The target is an EthD domain-containing protein from Cohaesibacter gelatinilyticus.

Target sequence: MSSAIFFHTSLDVKELEKRLKQIEAKHPELFEIYFQIDPPLASDRETKEVMLEQGFDFDTVSFFMADLRNEHDVAEQDGADMMKREFSDVEFIALFDNETIM

Starting minibinder sequence: SVLKKGQGVLVEEIDGEIVIFIDASKYIKSEDDVLNSIKFFVLIYKKRPLRIIIPDFVDIKEIKEIVKDFFKEKGVKDAYLQKGKEVIRVID

Structure prediction before any mutation:
Amino acid sequence: MSSAIFFHTSLDVKELEKRLKQIEAKHPELFEIYFQIDPPLASDRETKEVMLEQGFDFDTVSFFMADLRNEHDVAEQDGADMMKREFSDVEFIALFDNETIM
Amino acid sequence: SVLKKGQGVLVEEIDGEIVIFIDASKYIKSEDDVLNSIKFFVLIYKKRPLRIIIPDFVDIKEIKEIVKDFFKEKGVKDAYLQKGKEVIRVID
């Protein structure tokens, strides 16, 4: 099984869904080359507790998992950095395998 | 509260165990859908005791063989797969 990146946000699920569609139109390579992106979900208590333990002081509201597309020779950090730039206006944290800050 | 990964997946805590019900649906219709769901919830709940209930259309022993190295890598030792009445431990 390949690694994944978890992206945690302060947006609600509907706002995150809308943002991801805009990002797909602007940067299709994020969806076609870097990642297989799952639909976003609302953060649960366990996810919020993990983020607090990691030292983040914002309340996570939604998140999505991005599976690394291992058939492409790309650096996953580059894809994560592109994603971070598209969310620069909100709280946004990328965790490799939901544990390591990227 | 209960996480849902598309229709057909529910998560509950029962007697200290995180129980993940992965049911066949229009969103869960292949082995890859089941494996993706397992990866997703393991990466959320890897510090918890896990019971993963898989749908009838997958082979429980095949699923175990595919995921066991991933569970070892993530340090998950207390995990079970269940299909109907058949229950097996992921890490022996």

All structures and outcomes described here are computed predictions, and none has been measured in an experiment.

## Mutant 1: Q7R and F40K

With Q7R and F40K, predicted affinity is higher than for the starting design. In the binder's first helix, F40 lies against target F6, L41, F63 and M65. Lysine keeps the M65 contact and forms salt bridges with target D38 and D67. In a loop, Q7 has no steady partner, whereas arginine hydrogen-bonds to the backbone of target I37 and rests on P39.

Pairing with the acidic residues may be worth more than the lost hydrophobic contacts, but the pose also shifts, and neither replacement is tested alone. This mutant becomes the parent sequence.

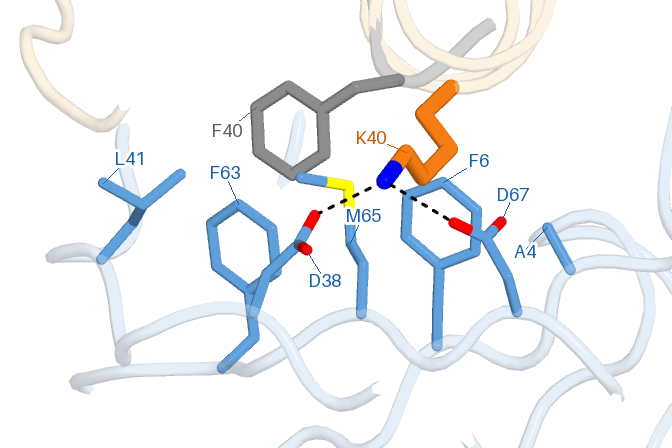
F40K, with the old side chain in gray, the new one in orange, and target residues including D38, M65 and D67 in blue. These views use one predicted model apiece and draw its polar contacts as dashes; a bond that most other predictions lack is treated as absent in the text.

## Mutant 2: L3K and G6F

Together, L3K and G6F are expected to enhance affinity. Both sit in the binder's first strand. L3 only grazes target D44, and lysine finds no steady partner here. Glycine 6 makes no lasting contact, but phenylalanine reaches target D38, P39, L41 and M65. Covering this largely nonpolar patch is the likelier source of the gain. Both replacements join the parent sequence.

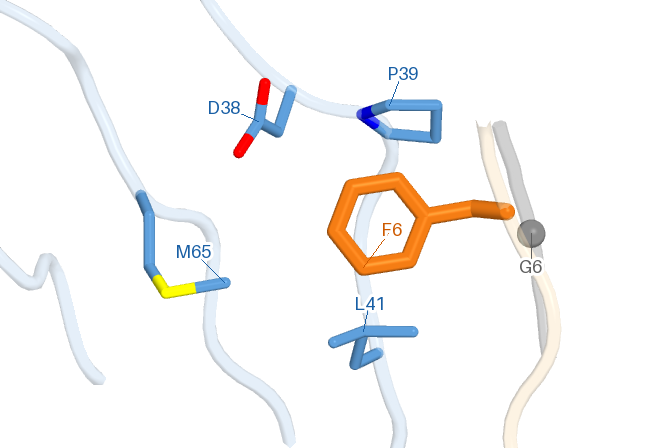
G6F beside target D38, P39, L41 and M65.

## Mutant 3: I44K and K46Y

I44K with K46Y is predicted to weaken binding greatly. In the parent's first helix, I44 nestles against target F6 and F63, while loop residue K46 brushes target E99. The mutant cannot be placed reliably on the target, so its contacts are unknown. A charge pushed against aromatic rings is a plausible cause. The parent sequence stays.

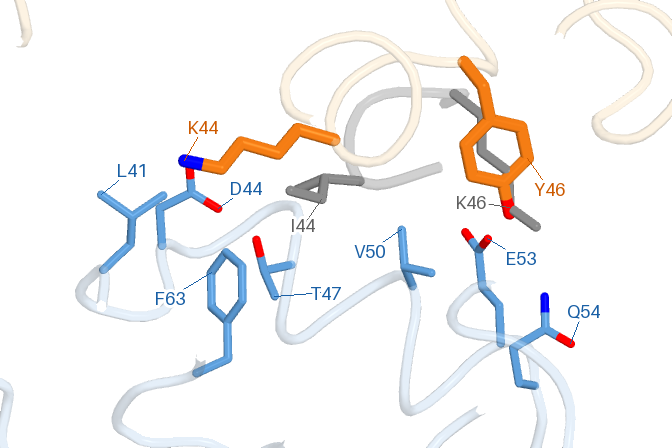
I44K and K46Y, with target residues including D44, T47, V50 and F63.

## Mutant 4: F6P and K40S

For F6P with K40S, predicted affinity is much lower. Proline retains binder F6's contacts with target D38, P39 and L41 but misses M65, and it generally suits strands poorly. Serine appears too short to stand in for K40, and the salt bridges to target D38 and D67 disappear. Binder K4 also loses its bridge to target D44. Either replacement could be costly, and neither is kept.

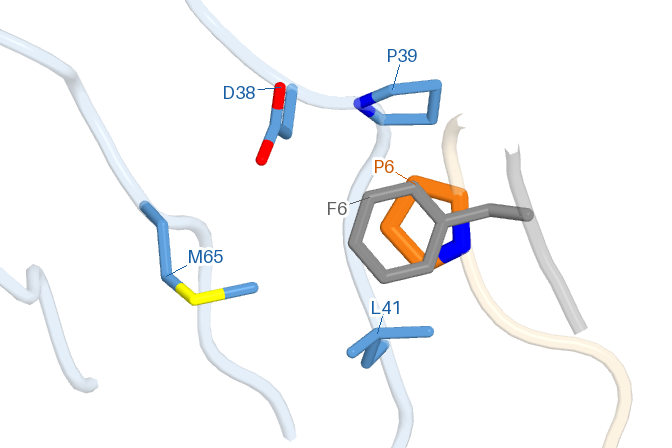
F6P near target D38, P39, L41 and M65.

## Mutant 5: F6V and K40F

F6V and K40F are expected to reduce affinity sharply. Of the patch covered by binder F6, valine reaches only target L41. Phenylalanine at position 40 recovers its original hydrophobic contacts but gives up the salt bridges to target D38 and D67. Those recovered contacts apparently cannot make up for both a smaller residue at position 6 and the missing charge. The parent sequence is unchanged.

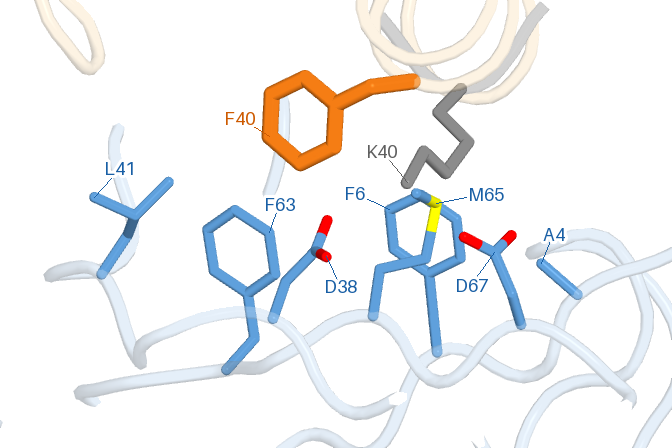
K40F among target F6, D38, L41, F63, M65 and D67.

## Mutant 6: L35K and K74R

The pair L35K and K74R gives lower predicted affinity. Position 35, in the first helix, touches target M1 with either side chain, and position 74, in the second helix, keeps its salt bridge to target E99. The contacts therefore do not explain the decline, although lysine may be a poorer neighbor for methionine than leucine is. Both replacements are dropped.

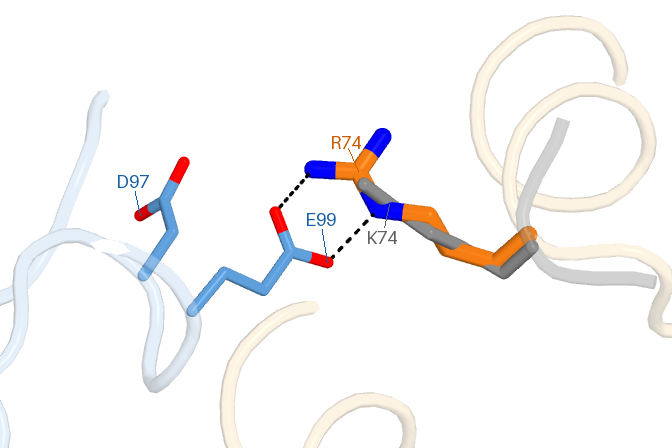
K74R alongside target D97 and E99.

## Mutant 7: I44V and V67A

Combining I44V and V67A is predicted to weaken binding. Valine at position 44 still meets target F6 and F63, and position 67, in the second helix, only skims target M1 before and after. Elsewhere, binder F6 loses target M65, and binder R7 and N36 lose hydrogen bonds to the target backbone. The smaller side chains may loosen the fit at the interface or within the binder. The parent sequence is retained.

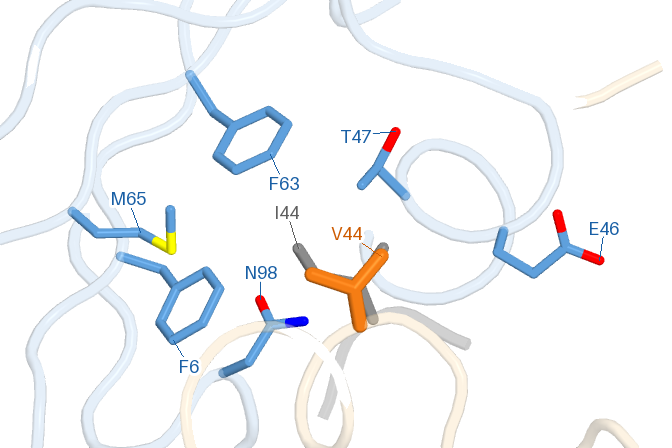
I44V with nearby target residues, including F6 and F63.

## Mutant 8: L35I and L43K

With L35I and L43K, predicted affinity is far lower. Isoleucine 35 loses leucine's contact with target M1. In the first helix, L43 lies against target F6 and D97 and hydrogen-bonds through its backbone to N98. Lysine preserves all of this and adds a salt bridge to D97, but binder R7, N36 and K39 lose hydrogen bonds to the target backbone.

The new bridge may not repay the cost of partly burying a charge beside an aromatic ring. Neither replacement is carried forward.

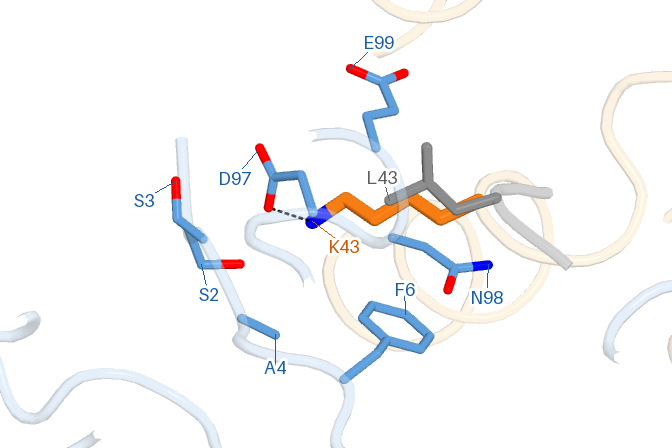
L43K with target residues including F6, D97 and N98.

## Mutant 9: I44D and F70I

I44D plus F70I is expected to reduce affinity greatly. In the parent, I44 contacts target F6 and F63, and F70, in the second helix, contacts target M1. No dependable bound arrangement emerges for the mutant. Since mutant 3 behaves similarly with the opposite charge, the aromatic patch probably disfavors any charge at position 44. The parent sequence stands.

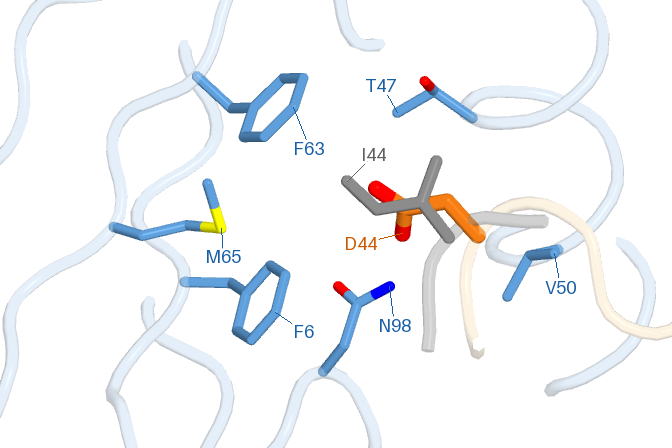
I44D laid onto the parent's pose, near target F6, F63 and M65.

## Mutant 10: K39T and I44G

K39T and I44G are predicted to weaken binding severely. The parent's K39, in the first helix, touches target M1, hydrogen-bonds to S2 and S3, and pairs with D97. The mutant's placement is too uncertain to assign contacts. Threonine lacks lysine's reach and charge, while glycine offers no side chain to target F6 and F63 and tends to destabilize helices, so both may contribute. Neither is kept.

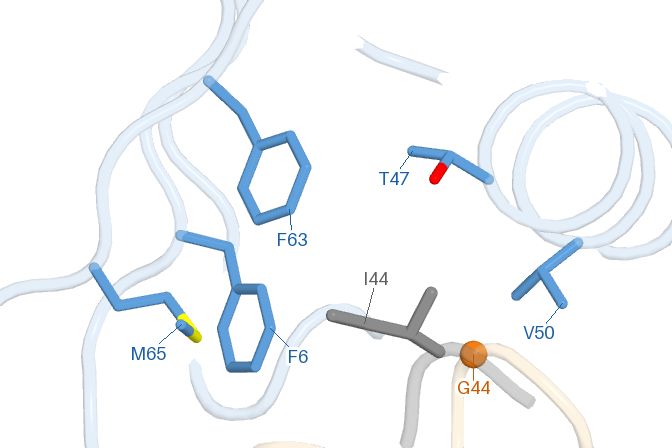
I44G superimposed on the parent's pose, with target F6, T47, V50, F63 and M65.

## Mutant 11: F6Y and N36W

Introducing F6Y and N36W lowers predicted affinity. Tyrosine gains a hydrogen bond to target D38 but loses phenylalanine's contacts with L41 and M65. In the first helix, tryptophan exchanges N36's hydrogen bonds to target S2 for surface contact with S2, S3 and D67. Each exchange could be unfavorable, as one sacrifices hydrophobic coverage and the other specific polar pairing. The parent sequence remains as it is.

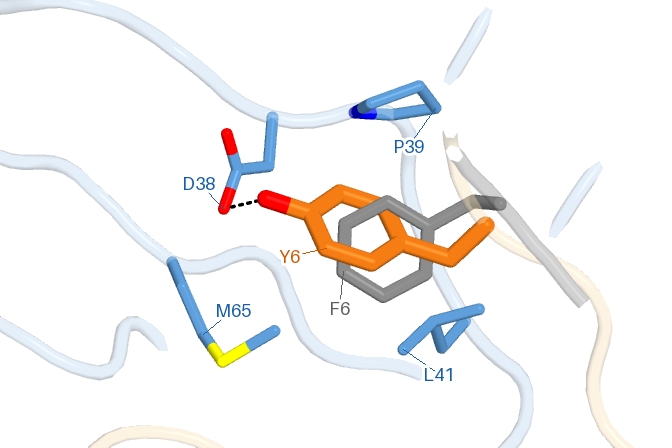
F6Y next to target D38, P39, L41 and M65.

## Mutant 12: R7K and K40Y

R7K with K40Y is expected to reduce affinity. Like arginine, lysine 7 pairs with target D38 and touches P39, but it lacks the hydrogen bond to the I37 backbone. Tyrosine 40 stays against target A4 and M65 and hydrogen-bonds to D67, yet cannot form salt bridges. This again suggests that position 40 benefits from a positive charge, though R7K may share the blame. The mutant is set aside.

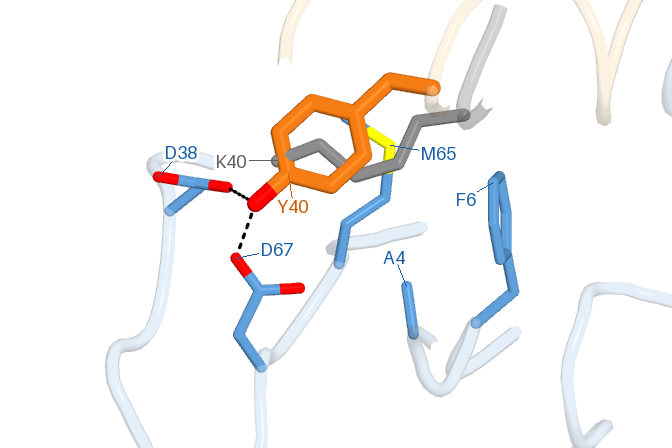
K40Y among target A4, F6, D38, M65 and D67.

## Mutant 13: F41M and F70I

F41M and F70I are predicted to strengthen binding. In the first helix, F41 touches target L41 and M65, whereas methionine touches only M65. Isoleucine 70 maintains the contact with target M1. Elsewhere, binder R7 settles against target D38, and binder K4 loses a hydrogen bond to target A42.

These changes offer no clear explanation, though less bulky side chains may let the helices sit more comfortably. The presence of F70I here also points to I44D as the main problem in mutant 9. This mutant becomes the parent sequence.

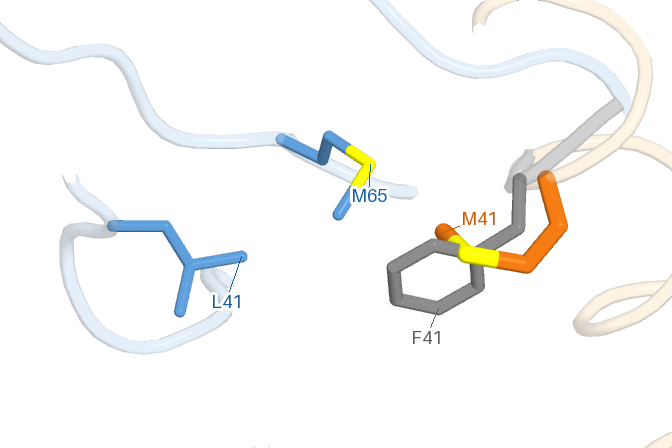
F41M beside target L41 and M65.

## Mutant 14: L35I and K74R

L35I with K74R leaves predicted affinity essentially unchanged. Isoleucine keeps the contact with target M1 this time, and arginine keeps the salt bridge to target E99. Both look like tolerated replacements, which casts suspicion on L35K in mutant 6 and L43K in mutant 8, although those have a different parent. Neither replacement is adopted.

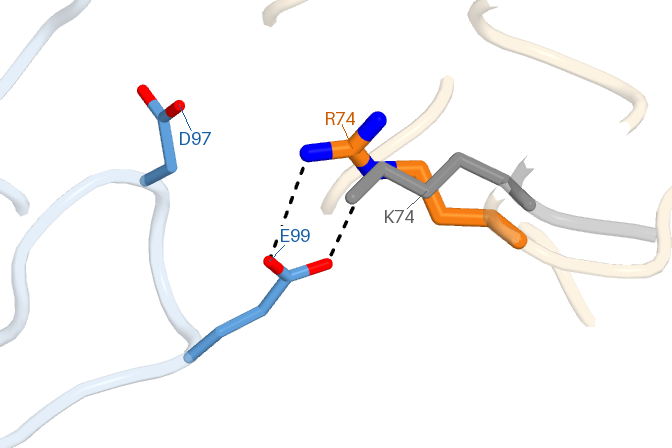
K74R near target D97 and E99.

## Mutant 15: S30T and K47G

For the loop replacements S30T and K47G, predicted affinity is lower. Position 30 has no lasting target contact as serine or threonine. K47 forms a salt bridge with target E53, which glycine removes. That loss is a likely contributor, although binder L35 also parts from target M1, and an indirect effect of S30T is possible. The parent sequence is kept.

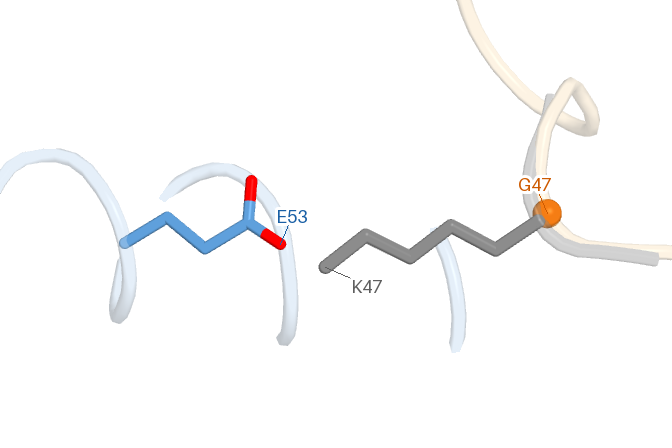
K47G and target E53.

## Mutant 16: K5I and I44Q

K5I and I44Q are expected to reduce affinity substantially. Position 5, in the first strand, has only glancing contact with target L41 either way. Glutamine 44 still lies against target F6 and F63, but it brings a polar amide to a nonpolar surface, probably at the cost of hydrogen bonds to water. Binder K4 also loses target F63, and binder R7 loses target I37 and P39. Both replacements are discarded.

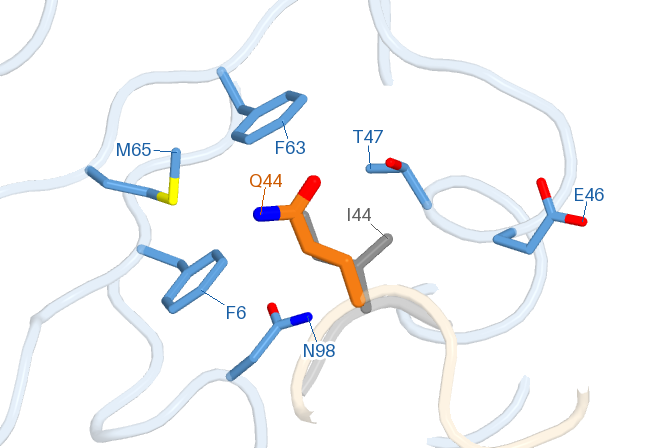
I44Q with target residues including F6, F63 and M65.

## The final design

The best design overall is mutant 13, which carries L3K, G6F, Q7R, F40K, F41M and F70I. Its predicted affinity is much higher than that of the starting design, and its interface is modelled with confidence.

Final sequence: SVKKKFRGVLVEEIDGEIVIFIDASKYIKSEDDVLNSIKKMVLIYKKRPLRIIIPDFVDIKEIKEIVKDIFKEKGVKDAYLQKGKEVIRVID

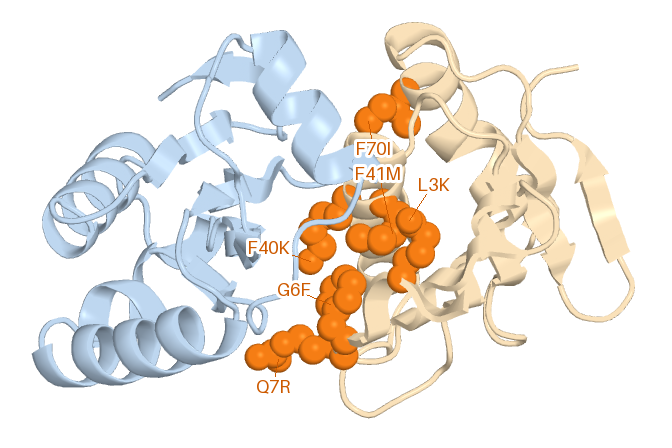
The whole final complex, with the target in pale blue, the binder in pale orange, and side chains that differ from the start as orange spheres.

## What this target wants from a binder

The predictions favor a hydrophobic center surrounded by positive charges. Because the replacements come in pairs, the preferences at individual positions are inferences.

At the center, the favored residues are isoleucine at binder position 44, against target F6 and F63, and leucine at 43, against target F6. Phenylalanine at binder position 6 covers target L41 and M65. Methionine at 41 suffices against target M65, as do aliphatic residues at 35 and 70 against target M1.

Around this center, the predictions favor lysine at binder position 40, whose chain lies on target M65 while its charge pairs with D38 and D67, and arginine at 7, which reaches target D38 and the I37 backbone. Binder N36 and K39 supply hydrogen bonds near the target's N-terminus. Salt bridges link binder K3, K4 and R48 to the target's D44 and E46 region, binder K47 to target E53, and binder K39, K46 and K74 to target D97 or E99.

Above all, the predictions argue against charged or polar residues or glycine at binder position 44, where even valine appears less suitable. They also disfavor lysine at 35 or 43, smaller or more polar residues at 6, and loss of the positive charge at 40 or 47.